A minibinder for a putative regulator from Desulfobacteraceae

The target was a putative regulator from Desulfobacteraceae, with the sequence: MDNQNILENKKILVVDDETDILETLKELLYMCSVDTAATFEEAVAHLRNNTYDAAVLDIMGVKGYDLLKITNKIDIPSLMLTAHALTPDNLKQSIEQKADAYVPKDKLVDISLYIADILTARQQGKKVHVTWFSLLKPVFDKIFGEGWRKKDRDFWDEFDEKQIASRDDIQKME

The starting minibinder had the sequence: SPEEEFRKFVDGLSPSERQMFMMSMMYFMENHPEVREFLENEEIFNSKISKNLSDSERRMLKQLRKLYLEFLKEQ

Backbone model:
């Protein structure tokens, strides 16, 4: 299926405190109806008064993770715009907060492909997820030896399982 | 084989899935600096893959290292 056709006439909220980013996203998403917000408060007002097919949320200048909590509660597919360098805290929040996708700002030209991916996944009753740990674990265990992951063994042993549970949760909401 | 399974996994990734894979891998490596060092330091990489691995497992790790290093250049 052509993922570009899924964007036609979708309503998208874009939130970033940089006007140039907002203008760029409107141009790149010309096939969509785009509302913009430059502050957390504007974004909340838009979310309160409108229905959106997806949201694009900057992490830093607009309390992006607080917005993500809101969009997750009302079940709006959400992309997070990430800085070129992620701090350890940002990486942790990105994984734990379960956005639908993460897009580095130096790849904004591809934003329509990312939105199409998350909308396509949601049409199939799932979120975009990647189950990779069980694939690499056996080889890493051979290289580093048993017990090397004592500090966060439970988190990573459950990592792929959490992806499966999220998928089941979406199906149950139908 | 491990190499073929990993190649199929990588080839099947959409742009969103590839970004998610690399981000979660980087987060994993923040908590496991020995993995970061392994992937980033060629001498350590070559030394460790020479031990107790099949040829397919070694090729899988070479693919992983290549993918990771390419991702770092893009960031």
């Amino acid at each position: 299926m052509d993922n570009q056709n899924i964007l036609e006439n979708k309503k998208i909220l874009v939130v970033d405190d940089e006007t140039d980013i907002l203008e760029t996203l409107k141009e790149l998403l010309y096939m969509c109806s785009v509302d913009t917000a430059a502050t957390f408060e504007e974004a909340v007002a838009h979310l309160r008064n409108n229905t959106y097919d997806a949201a694009v949320l900057d992490i830093m200048g607009v309390k992006g993770y607080d917005l993500l909590k809101i969009t997750n509660k009302i079940d709006i597919p959400s992309l997070m715009l990430t800085a070129h360098a992620l701090t350890p805290d940002n990486l942790k929040q990105s994984i734990e907060q379960k956005a639908d996708a993460y897009v580095p700002k130096d790849k904004l030209v591809d934003i329509s492909l990312y939105i199409a991916d998350i909308l396509t996944a949601r049409q199939q009753g799932k979120k975009v997820h990647v189950t990779w740990f069980s694939l690499l674990k056996p080889v890493f265990d051979k290289i580093f030896g048993e017990g090397w992951r004592k500090k966060d063994r439970d988190f990573w042993d459950e990592f792929d399982e959490k992806q499966i549970a999220s998928r089941d949760d979406i199906q149950k909401m139908e | 084989s491990p190499e073929e399974e990993f190649r199929k996994f990588v080839d099947g990734l959409s742009p969103s899935e590839r970004q998610m894979f690399m981000m979660s891998m980087m987060y994993f490596m923040e908590n496991h600096p020995e993995v970061r060092e392994f992937l980033e330091n060629e001498e350590i990489f070559n030394s460790k893959i020479s031990k107790n691995l099949s040829d397919s497992e070694r090729r899988m790790l070479k693919q992983l290292r290549k993918l990771y290093l390419e991702f770092l250049k893009e960031q």

All structures and effects on binding were computed by a predictive model, and none was measured.

The first round changed the binder's E to M at position 17, in helix 2. The model indicated a weaker interface than that of the starting design, which remained the template, the best design so far and the basis for the next edit. Glutamate had rested against target V128 and V130, whereas methionine reached only V128, so a more hydrophobic side chain brought no better packing.

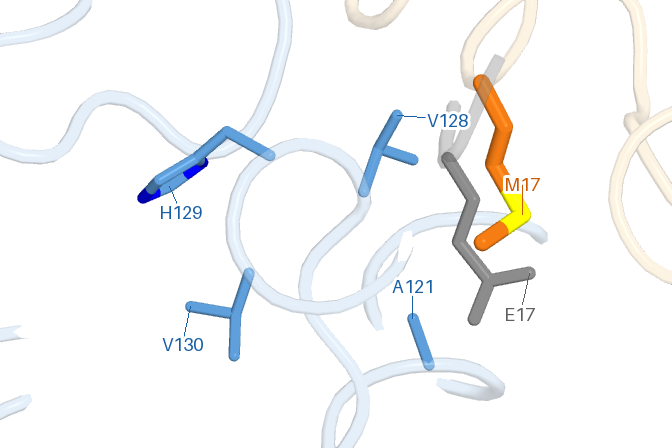
E to M at position 17 near target V128 and V130, with the old side chain gray, the new one orange and target residues blue. Only one of the repeated predictions is pictured each time, with dashes for its possible hydrogen bonds; the text counts only contacts that most of the models share.

The second round changed Y to S at position 27, in helix 2. This variant was predicted to perform far worse than the template. Tyrosine had lain against target L91, K92, I95, F155 and W156, and with serine the binder could not be placed reliably. A short polar side chain may suit this largely hydrophobic patch poorly.

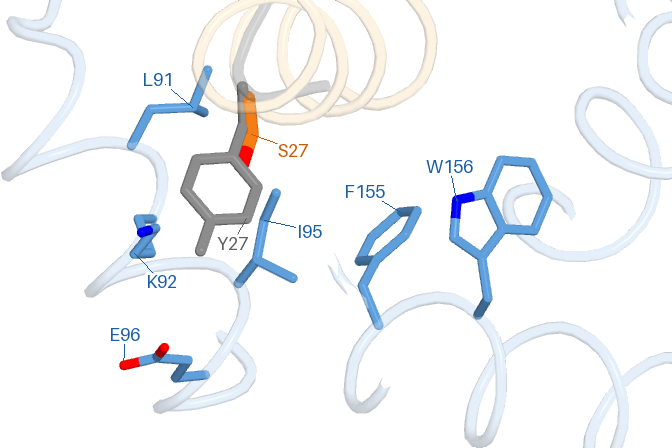
Y to S at position 27, with target L91, I95, F155 and W156.

With M changed to Q at position 23, also in helix 2, predicted binding was weaker than for the template. Methionine had touched target L86 and Y102; glutamine kept Y102 and exchanged L86 for L91. Its amide probably gave up water for little return among these nonpolar neighbors.

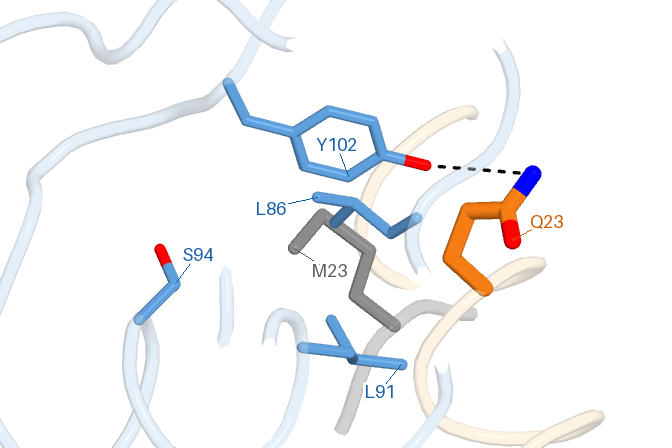
M to Q at position 23, with target L86, L91 and Y102.

In terms of modelled binding, E to D at position 57, in helix 5, was neither a gain nor a loss, and the template was kept. Both acids touched target V139 and formed a salt bridge with target K142, suggesting that charge mattered more than reach.

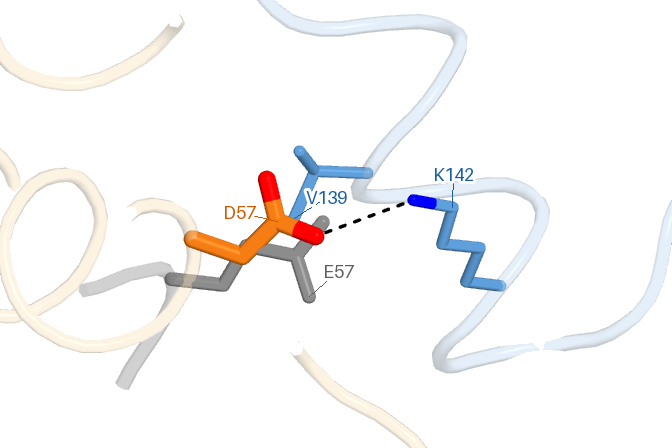
E to D at position 57, with target V139 and K142.

The fifth round changed M to G at position 60, in helix 5, which weakened the computed interface. Methionine had covered target L135 and L136, while glycine made no lasting contact. Lost hydrophobic packing was a likely cause, and glycine may also have loosened the helix.

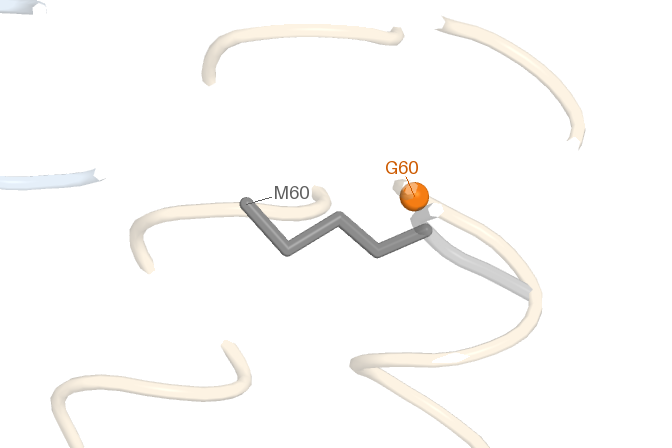
M to G at position 60, with the old binder laid onto the new pose and no target residue near enough to draw.

The variant with Q changed to R at position 19, in helix 2, was predicted to perform far worse than the template. Glutamine had met target Y102 and P104, and arginine retained only P104. The longer, charged side chain may have fitted badly beside these rings, though the contacts hardly explained so large a decline.

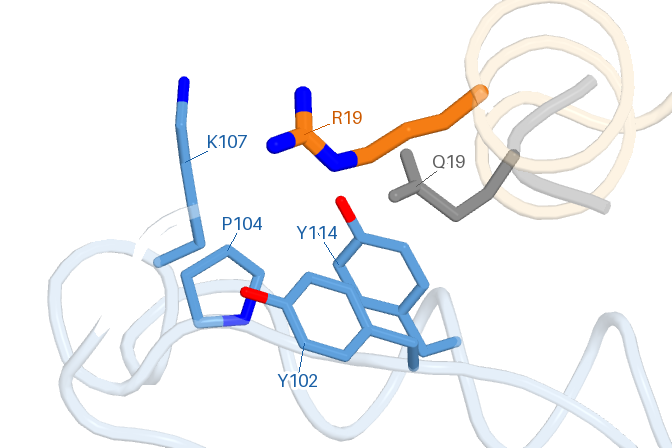
Q to R at position 19, with target Y102, P104 and K107.

With E changed to G at position 17, expected binding was about the same as for the template, and the edit was not retained. Glycine only grazed target V128 and lacked glutamate's contact with target V130. That packing apparently contributed little, so methionine's earlier cost probably came from what it introduced.

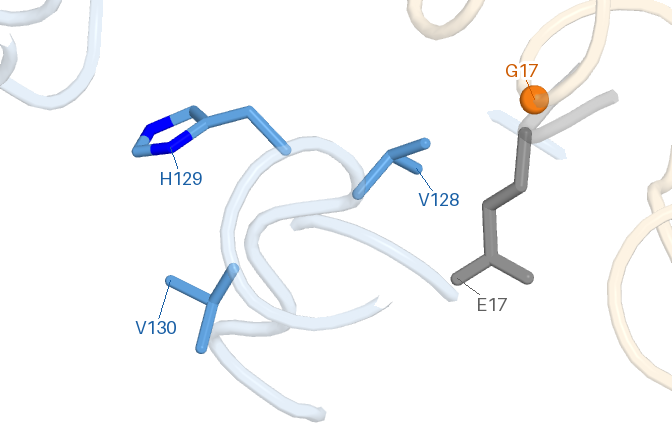
E to G at position 17, with target V128, H129 and V130.

In predicted binding, F to Q at position 28, in helix 2, was a large step backward. Phenylalanine had sat among target W132, F133, F140, W148, R149 and W156, and the glutamine variant gave no trustworthy arrangement of the complex. This aromatic pocket probably needed a large nonpolar occupant, for which an amide was a poor substitute.

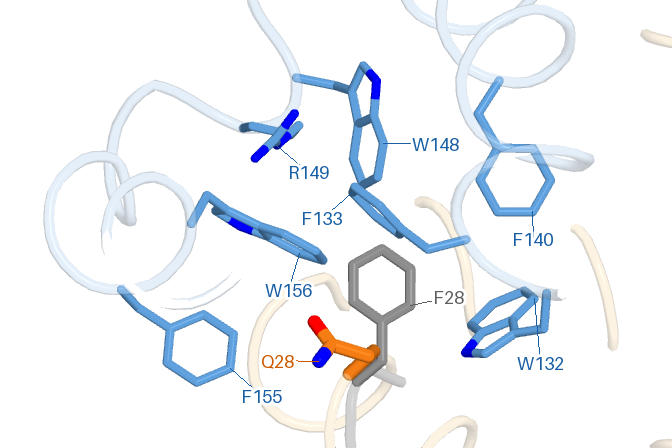
F to Q at position 28, with target W132, F133, F140, W148 and W156.

The ninth round changed P to S at position 15, at the start of helix 2. According to the model, this weakened the interface. Proline had leaned on target Y114, but serine found no stable partner. Proline's ring plausibly supplied both a nonpolar surface for the tyrosine and a rigid beginning for the helix.

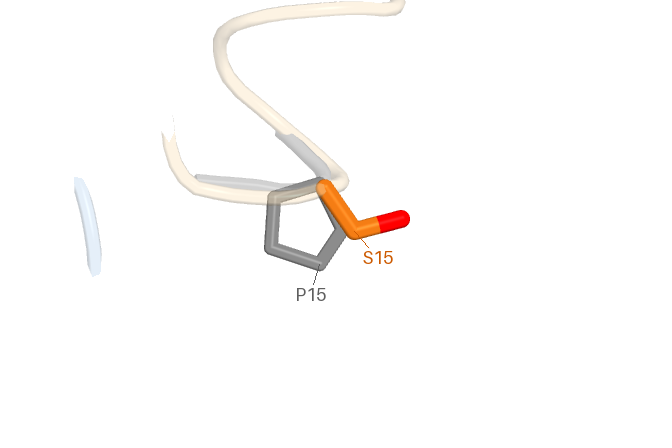
P to S at position 15, with the old binder laid onto the new pose and no target residue near enough to draw.

The tenth round changed Y to R at position 27, and the variant performed worse than the template in the prediction. Of tyrosine's partners, arginine kept only target I95, and binder S16 lost its backbone hydrogen bond to target D117. As with serine, a strongly polar residue seemed ill matched to this patch.

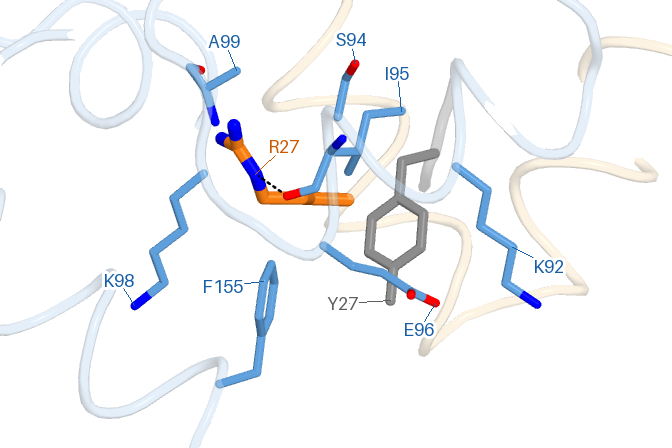
Y to R at position 27, with target K92, I95 and F155.

With E changed to L at position 17, computed binding was weaker than for the template. Leucine kept target V128 but met target D117 in place of V130, and the backbone hydrogen bond between binder S16 and target D117 disappeared. Nonpolar bulk may have disturbed this neighboring polar contact.

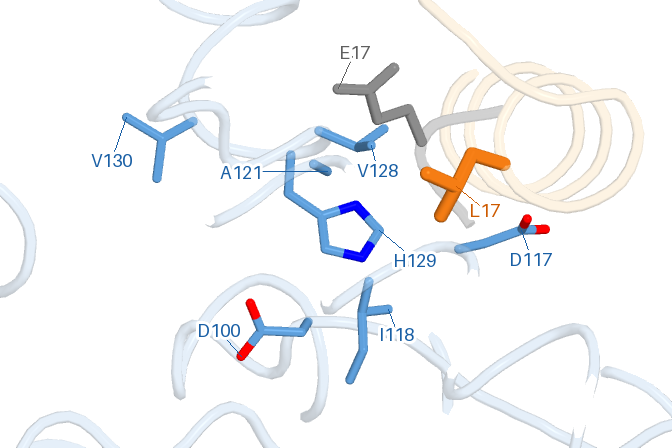
E to L at position 17, with target D117, V128 and V130.

For predicted binding, S to M at position 16, in helix 2, was a step backward. Serine had hydrogen bonded to target D117 through both side chain and backbone. Methionine still touched target D117 and V128 and added A101, but the hydrogen bonds were gone, and the extra packing apparently did not repay their loss.

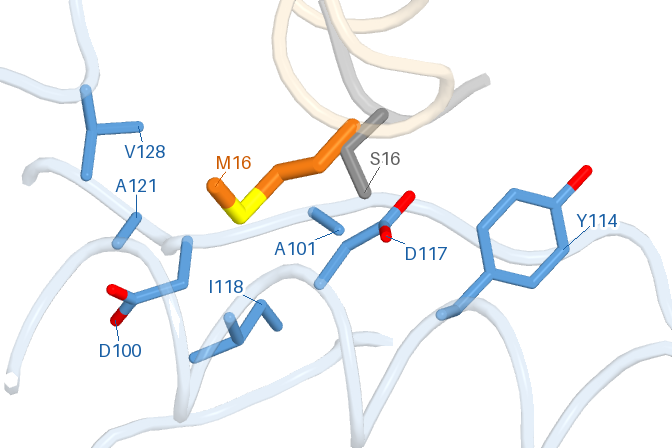
S to M at position 16, with target A101, D117 and V128.

The thirteenth round changed F to L at position 9, in helix 1. The model indicated a stronger interface, and this variant became the template. Phenylalanine had contacted target V130, W132 and L135; leucine kept W132 and L135, while binder M60 shifted from target L135 to V139. The smaller hydrophobic residue may have let the helices settle more comfortably, although the contacts offered no clear cause.

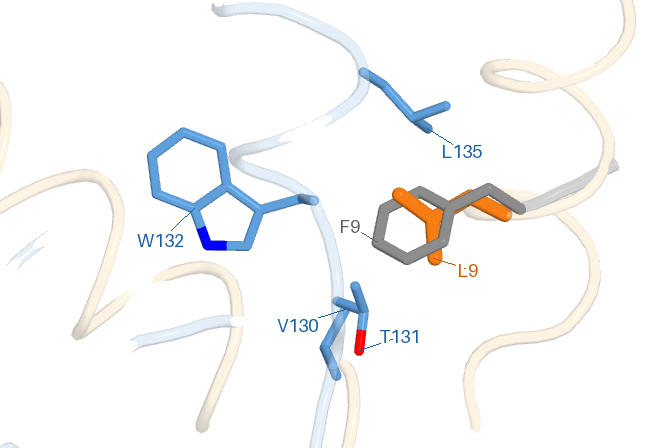
F to L at position 9, with target V130, W132 and L135.

The next round changed E to H at position 17, and the variant was predicted to perform far worse than the new template. Histidine kept target V130, left V128 and hydrogen bonded to the backbone of target K127, while binder Q19 lost target Y102. As with methionine and leucine, a bulky replacement may have unsettled its neighbors, here despite a new hydrogen bond.

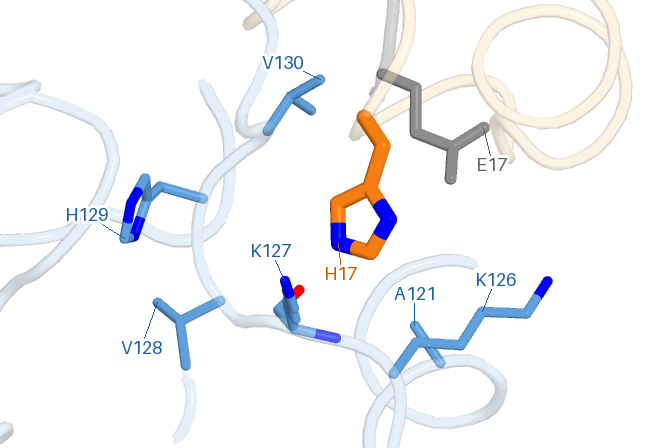
E to H at position 17, with target K127, V128 and V130.

With Y changed to A at position 27, predicted binding was far stronger than for the template, and the edit was carried forward. Of tyrosine's partners, alanine touched only target L91. Elsewhere, binder S16 gained a hydrogen bond to the backbone of target Y114, and binder F6 and E17 gained packing against target L135 and H129, respectively. A small, nonpolar, helix-favoring residue may have let helix 2 seat better without the polarity of serine or arginine, although those were tested before position 9 changed.

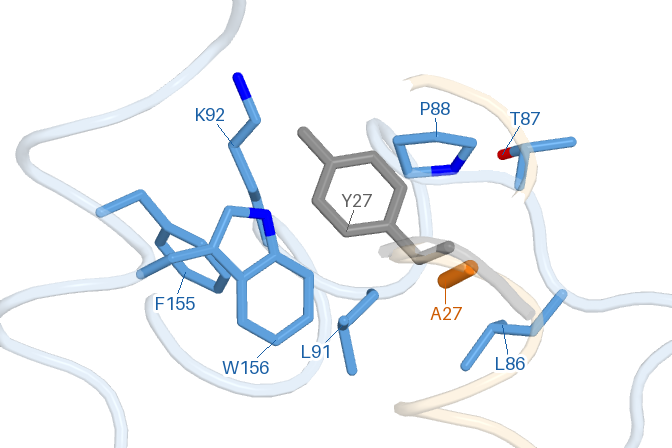
Y to A at position 27, with target P88, L91, F155 and W156.

The best design overall combined F to L at position 9 with Y to A at position 27. It was predicted to bind far better than the starting design, through a confidently modelled interface, and had the sequence: SPEEEFRKLVDGLSPSERQMFMMSMMAFMENHPEVREFLENEEIFNSKISKNLSDSERRMLKQLRKLYLEFLKEQ

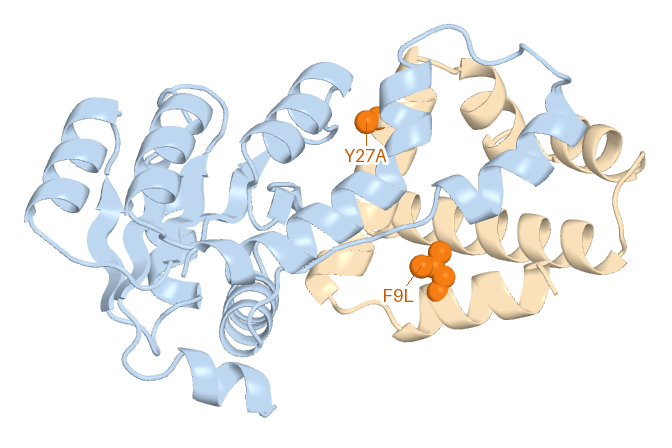
The final complex, with the target pale blue, the binder pale orange and the side chains that differ from the start as orange spheres.

The predictions favored a binder whose helix 2 placed an aromatic F28 in the pocket around target W132, F140 and W148, a nonpolar M23 against target L86 and Y102, and Q19 beside target P104. At the start of that helix, they favored P15 against target Y114 and a small hydrogen bonding S16 at target D117. Helix 5 did best with a hydrophobic M60 near target L135 and L136, and either acid served at position 57 opposite target K142. Smaller nonpolar residues, leucine at binder position 9 and alanine at 27, were preferred to the original aromatics. The binder edits to avoid were polar replacements at positions 15, 23, 27 and 28, bulky replacements at 16 and 17, arginine at 19 and glycine at 60.